Interviewer: The target is an archaeal ArnR1-like winged helix-turn-helix domain-containing protein: MSGRRTPYEIYWEILVFCKTPRSFTGIINRCDLNSKTGQEYLEFLVTRGYLLKVLAGEKTTYAATERAPEYIALFSRLYQNLFETVPGFRL

The starting nanobody, numbered sequentially like the target, is: EVQLVESGGGLVRAGGSLRLSCAASLRPSDFEYYSMGWFRQDPGKEREFVAAIIVAVDLTSYPDSVKGRFTISKDNARNAVYLQMNNLKPEDTAVYYCAVSKRLIPRGGRYDYWGQGTQVTVSS

Designer: All structures and binding outcomes here are computed, not measured.

Interviewer: Does Y34Q+L104V strengthen the nanobody's binding?

Designer: No, predicted binding gets far weaker. In the binder, CDR1's Y34 only grazes target R30, while CDR3's L104 rests against target W12, E13 and V16. The variant has no reliable pose. Valine may be too short for that helical patch, but either replacement could be responsible.

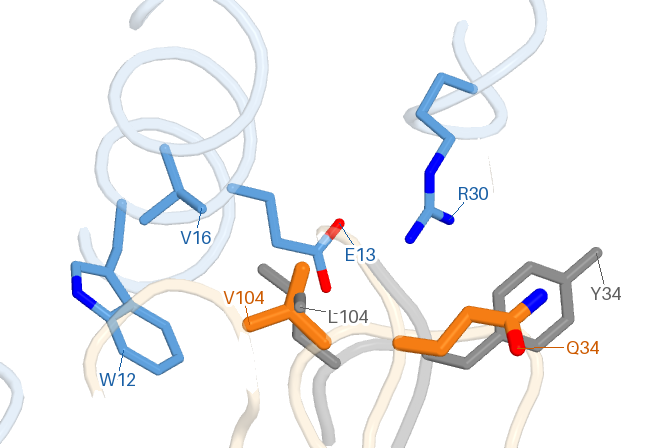
Y34Q+L104V near target W12, E13, V16 and R30, with old side chains gray, new ones orange and target residues blue. Only one of the repeated predictions is pictured each time, with dashes for its possible hydrogen bonds; the text counts only contacts that most of the models share.

Interviewer: Should I expect L104S+P106V to leave binding intact, or change it?

Designer: Expect a large change for the worse. Again, no dependable pose emerges. Serine removes leucine's hydrophobic bulk, and valine replaces a proline that lies against target G88 and probably stiffens CDR3.

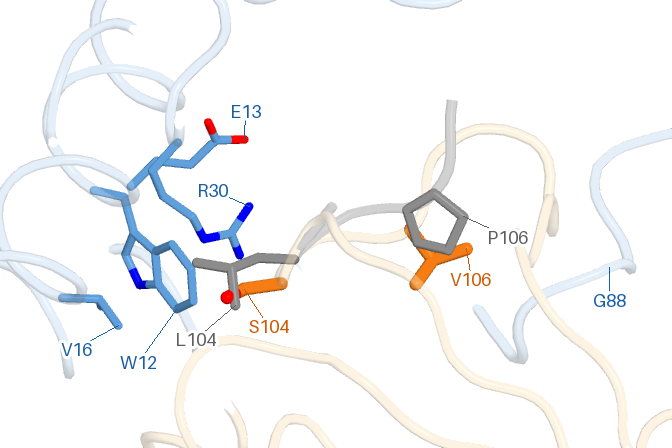
L104S+P106V with target W12, E13, V16 and G88.

Interviewer: Hypothetically, would L59V+T60I make binding worse or better?

Designer: Neither, by prediction, so the starting design remains the current lead. In CDR2, valine keeps leucine's contacts with target Y79 and Q80 and adds S76. Position 60 hydrogen-bonds to target Q80 through its backbone, which isoleucine does too.

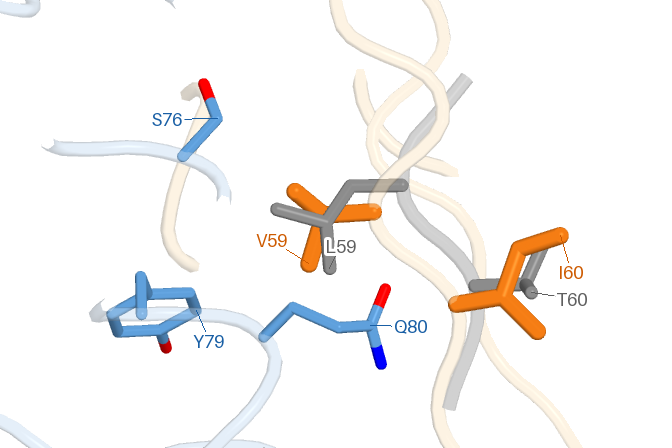
L59V+T60I with target S76, Y79 and Q80.

Interviewer: Following Y33K+G108P, how does the binder compare with the current lead?

Designer: It is predicted to bind worse. CDR1's Y33 covers target V16 and F17 and hydrogen-bonds to R22. Lysine loses V16 and that bond, and puts a positive charge beside the arginine. The new CDR3 proline reaches target F89, apparently without compensating.

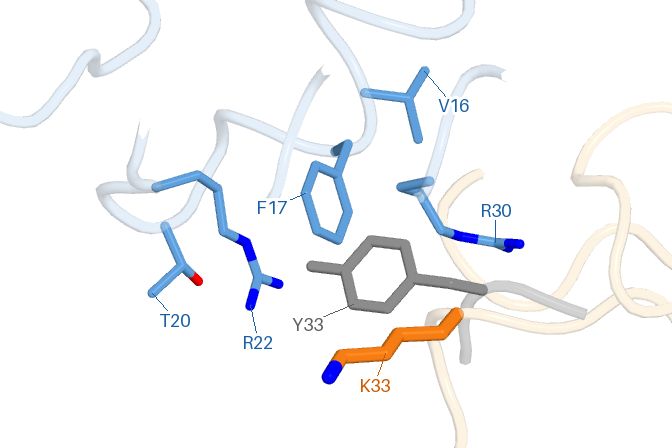
Y33K with target V16, F17, R22 and R30.

Interviewer: Does T60Q+K102D strengthen binding?

Designer: No, predicted binding stays about the same. Both positions keep their backbone hydrogen bonds, 60 to target Q80 and 102 to target R30. That may be why even a charge reversal in CDR3 is tolerated.

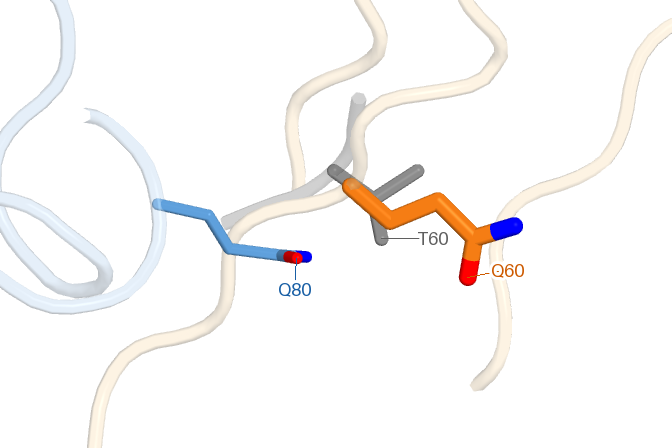
T60Q beside target Q80.

Interviewer: Should I expect M36F+L104P to preserve binding, or change it?

Designer: Expect a change for the worse. Proline still meets target W12 and E13 but misses V16, and neighboring binder I105 loses target E9. Reduced coverage of the helix is a plausible cause, though CDR1's position 36, without lasting target contact in either form, could act indirectly.

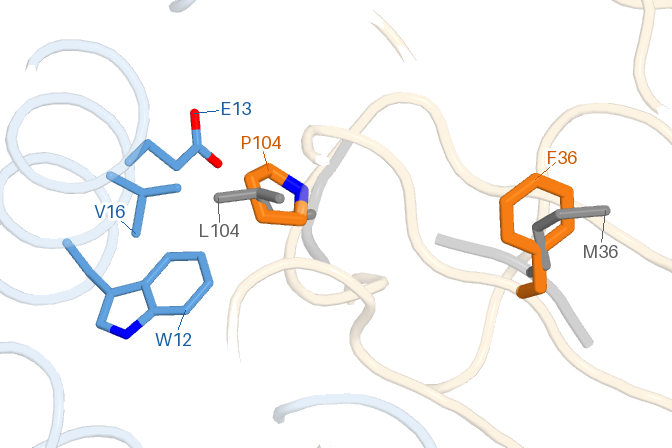
M36F+L104P with target W12, E13 and V16.

Interviewer: Would Y34T+S61W make binding worse or better?

Designer: Better, in the prediction, and this becomes the current lead. CDR2's S61 touches only target E84. Tryptophan's broad ring system spreads across Y79, Q80 and E84 through V86, and it hydrogen-bonds to the F83 backbone. Binder T34 makes no lasting contact. The pose also shifts: framework F39 and F49 reach target F89, while binder Y33 loses its bond to target R22.

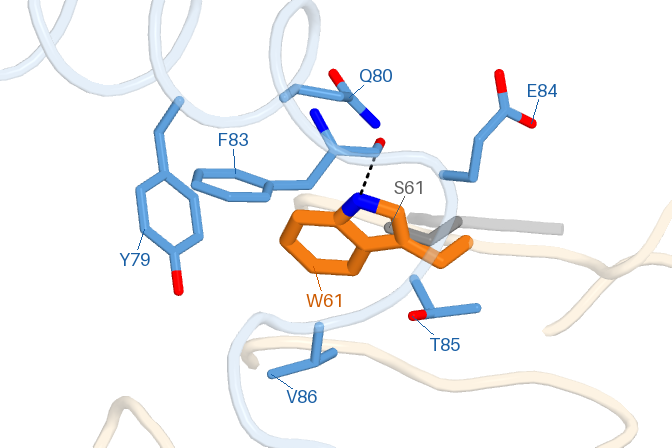
S61W with target Y79, Q80, F83, E84, T85 and V86.

Interviewer: Following W61S+G108R, how does the binder compare with the current lead?

Designer: It is predicted to bind comparably, and the current lead stays. Serine retreats to target E84 alone, but binder R108 reaches target S2, and binder I54 and L104 regain target W12. These gains may offset the loss, so I cannot credit tryptophan alone for the previous improvement.

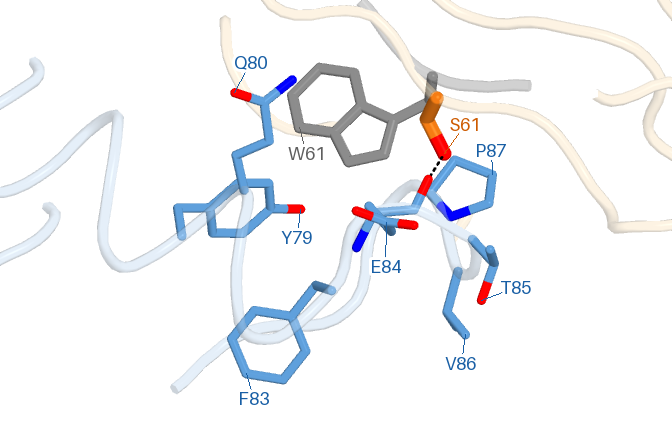
W61S with target Y79, Q80 and F83 through P87.

Interviewer: Does A56S+V57Y strengthen binding?

Designer: No, predicted binding gets far weaker, with no trustworthy pose. In this stretch of CDR2, A56's backbone bonds to target K19 and V57 sits against target W12. Tyrosine may be too bulky there, though the serine's effect is not separated out.

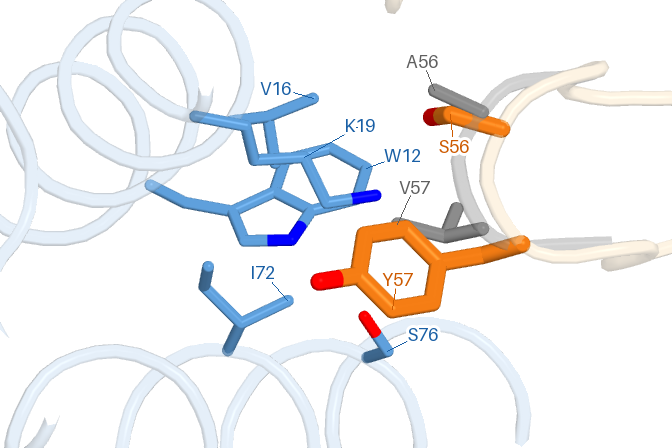
A56S+V57Y with target W12, V16 and K19.

Interviewer: Should I expect Y33I+P106K to leave binding intact?

Designer: No, expect it to become far worse. Isoleucine keeps target F17 but loses V16. Lysine gives up proline's contact with target V86 and merely brushes G88, while binder R107 loses its salt bridge to target E13. Both lost coverage and a looser CDR3 could contribute.

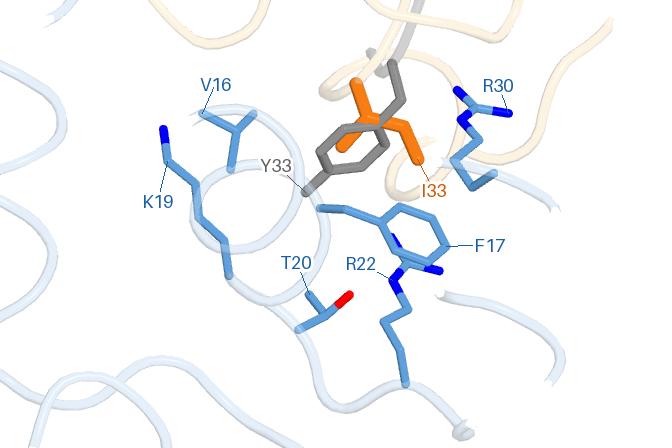
Y33I with target V16, F17, R22 and R30.

Interviewer: Hypothetically, would K102R+R103Y make binding worse or better?

Designer: Better, as modelled, and both replacements join the current lead. Position 102 keeps its backbone bond to target R30. Y103 trades arginine's hydrogen bond to the R30 backbone for packing against that residue, and still touches D32. A neutral ring may suit this arginine-rich surface better than another positive charge. Binder I105 also gains packing and a backbone bond with target E13.

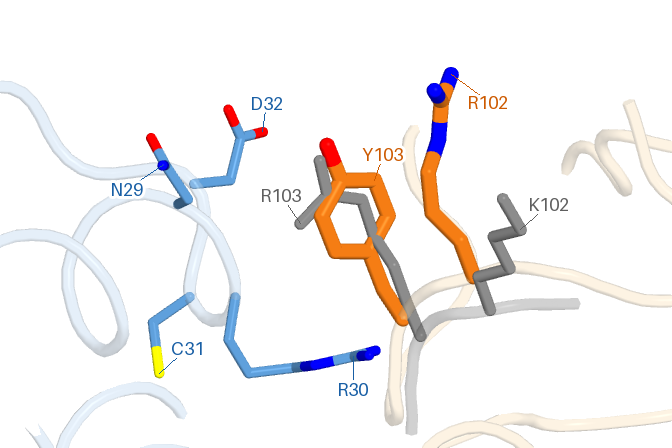
K102R+R103Y with target N29, R30, C31 and D32.

Interviewer: How does the binder compare with the current lead after A52E+T60F?

Designer: It is predicted to bind worse. CDR2's A52 hardly touches target V86, whereas glutamate forms a salt bridge with target R90. F60 keeps the backbone bond to target Q80. However, binder I105 loses its hold on target E13, so the new charge pair may come at the expense of CDR3's fit.

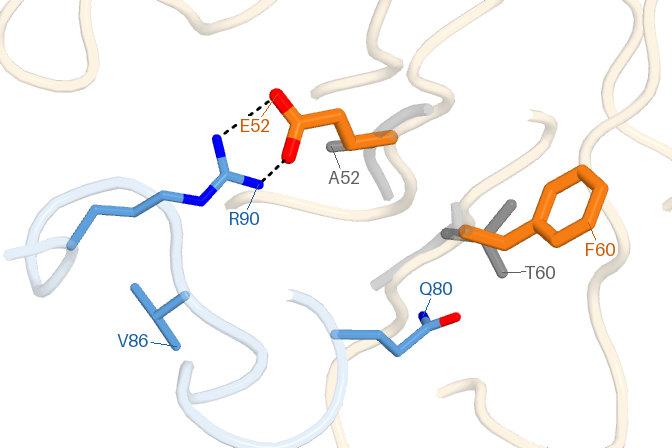
A52E+T60F with target Q80, V86 and R90.

Interviewer: Does I105F+G109S strengthen binding?

Designer: No, predicted binding gets far weaker. Phenylalanine keeps target E9, W12 and Y79 and adds F75, but loses E13. Serine loses glycine's backbone pairing with target R90. The ring may be too large, or CDR3 may need glycine's flexibility.

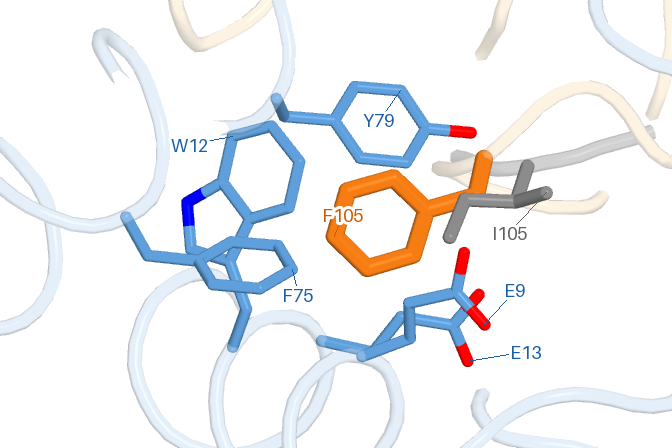
I105F with target E9, W12, E13, F75 and Y79.

Interviewer: Should I expect A56E+T60L to preserve binding, or change it?

Designer: Expect a change for the worse. Glutamate turns faint contacts with target V16 and K19 into packing and a salt bridge to K19, and L60 keeps its backbone bond. Yet binder V57 loses target W12, and binder Y33 stops packing against target R30. An exposed salt bridge may not repay those losses.

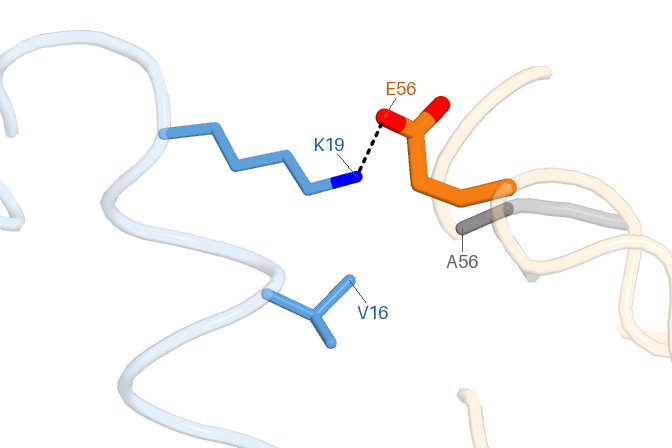
A56E with target V16 and K19.

Interviewer: Would T60S+I105N make binding worse or better?

Designer: Neither, by prediction, so the current lead stands. S60 keeps the backbone bond. Asparagine, close to isoleucine in size, still fits against target W12, E13 and Y79, and hydrogen-bonds to E9, E13 and Y79. This site's polar rim seems to let hydrogen bonds substitute for some hydrophobic contact.

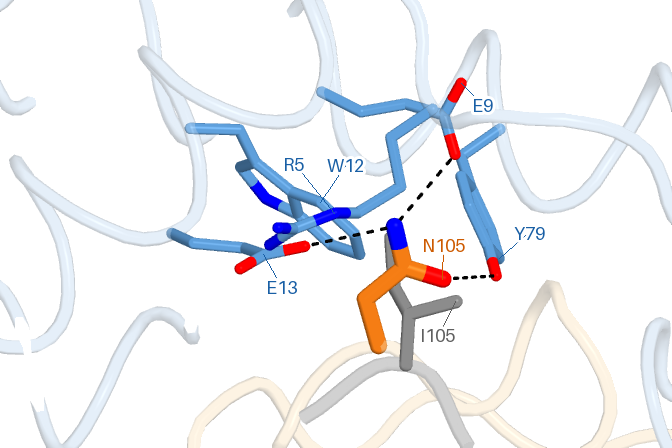
I105N with target E9, W12, E13 and Y79.

Interviewer: Following L59V+Y111F, how does the binder compare with the current lead?

Designer: It is predicted to bind better, and both replacements are carried forward. Valine keeps target Q80 but loses W12 and S76. In CDR3, Y111 only skims target V86 and F89, whereas phenylalanine settles against both. Dropping the hydroxyl plausibly suits that nonpolar patch. L59V appeared in a neutral pair earlier, which points toward Y111F without isolating it.

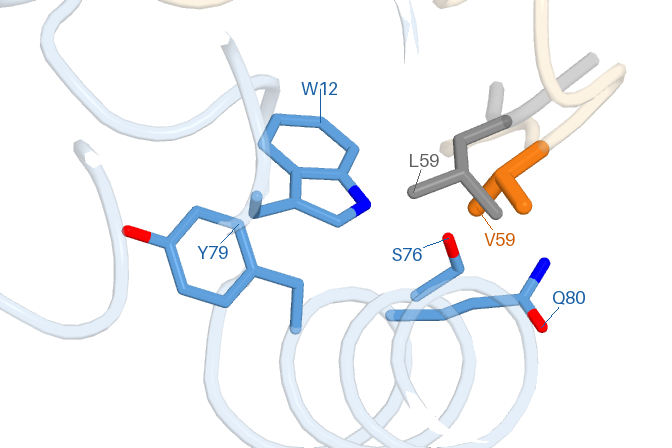
L59V with target W12, S76, Y79 and Q80.

Interviewer: Does R107Y+G109S strengthen binding?

Designer: No, predicted binding gets far weaker. Although close to positively charged target R5, CDR3's R107 forms salt bridges with target E13 and D32 and bonds to the C31 backbone. Tyrosine loses all of these and lies against P87 instead. Serine loses glycine's backbone bonds to target G88 and R90. Both pairs containing G109S fare badly, making it a suspect too.

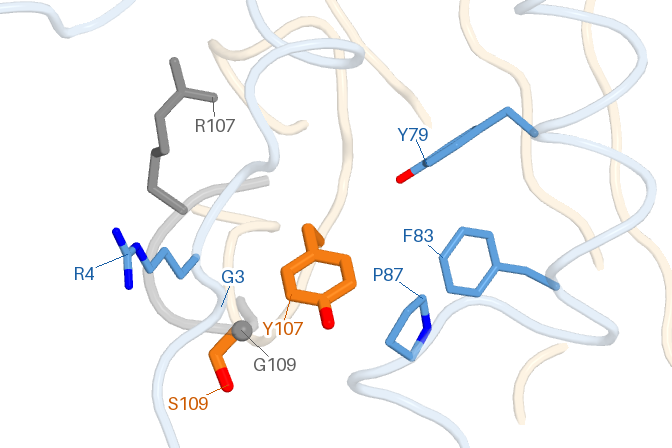
R107Y+G109S, with the old binder laid onto the new pose, near target G3, R4, Y79, F83 and P87.

Interviewer: Should I expect S35W+W61T to leave binding intact, or change it?

Designer: Expect a large change for the worse. Threonine reduces tryptophan's wide footprint to target E84. CDR1's new W35 reaches target P87, while binder A52 and I54 lose target V86. Since serine at 61 was tolerated in another pair, crowding by W35 may matter as well.

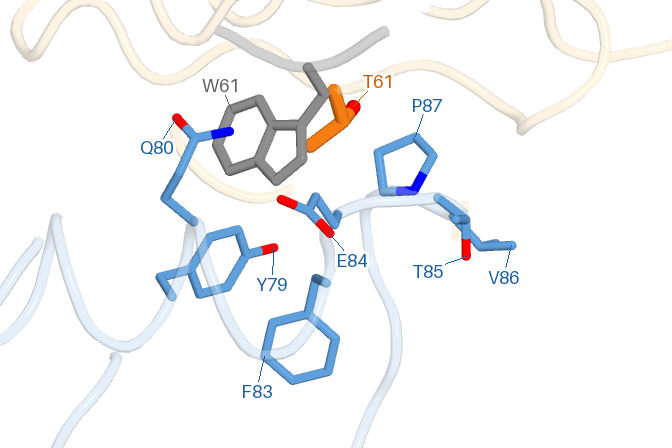
W61T with target Y79, Q80 and F83 through P87.

Interviewer: Hypothetically, would Y33E+G109E make binding worse or better?

Designer: Worse, in the prediction. E33 forms a salt bridge with target R22 but stops packing against V16 and R30, and binder D30 loses its salt bridge to target R30, perhaps because the neighborhood rearranges. E109 keeps the backbone bonds to target G88 and R90, so suspicion falls more on the loss of tyrosine's ring.

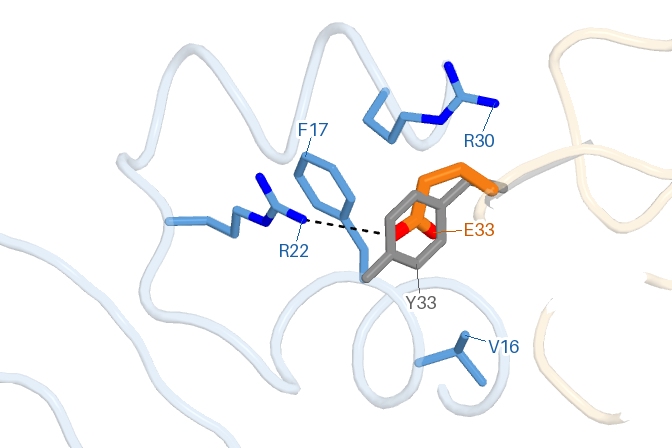
Y33E with target V16, F17, R22 and R30.

Interviewer: Which design is best overall?

Designer: The one carrying Y34T+L59V+S61W+K102R+R103Y+Y111F, predicted to bind far better than the start, with a confidently modelled interface: EVQLVESGGGLVRAGGSLRLSCAASLRPSDFEYTSMGWFRQDPGKEREFVAAIIVAVDVTWYPDSVKGRFTISKDNARNAVYLQMNNLKPEDTAVYYCAVSRYLIPRGGRFDYWGQGTQVTVSS

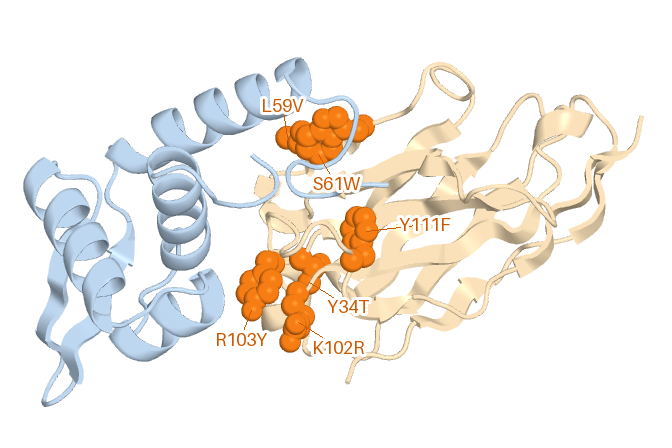
The final complex, with the target pale blue, the binder pale orange and side chains that differ from the start as orange spheres.

Interviewer: What does this target want from a binder?

Designer: Because replacements came in pairs, individual preferences are inferences. The predictions favor covering the target's helical face from E9 to F17 with an aromatic at binder position 33, leucine at 104, a compact residue at 57, and a medium-sized one at 105, either isoleucine or asparagine. Near target R30 and D32, they favor tyrosine at 103 and arginine at 107, whose charge pairs with D32 and E13.

Against the target's stretch from Y79 to L91, they favor broad, largely nonpolar contact from binder W61, P106, F111 and framework F39 and F49, with glycine at 109 pairing backbone to backbone. Binder positions 60 and 102 bond through their backbones and tolerate some variety, although both pairs with leucine or phenylalanine at 60 fare worse.

The predictions argue against shrinking 104, removing the rings at 33 or 106, adding bulk at 35, 57 or 105, placing serine at 109, and gaining a salt bridge at the cost of existing packing.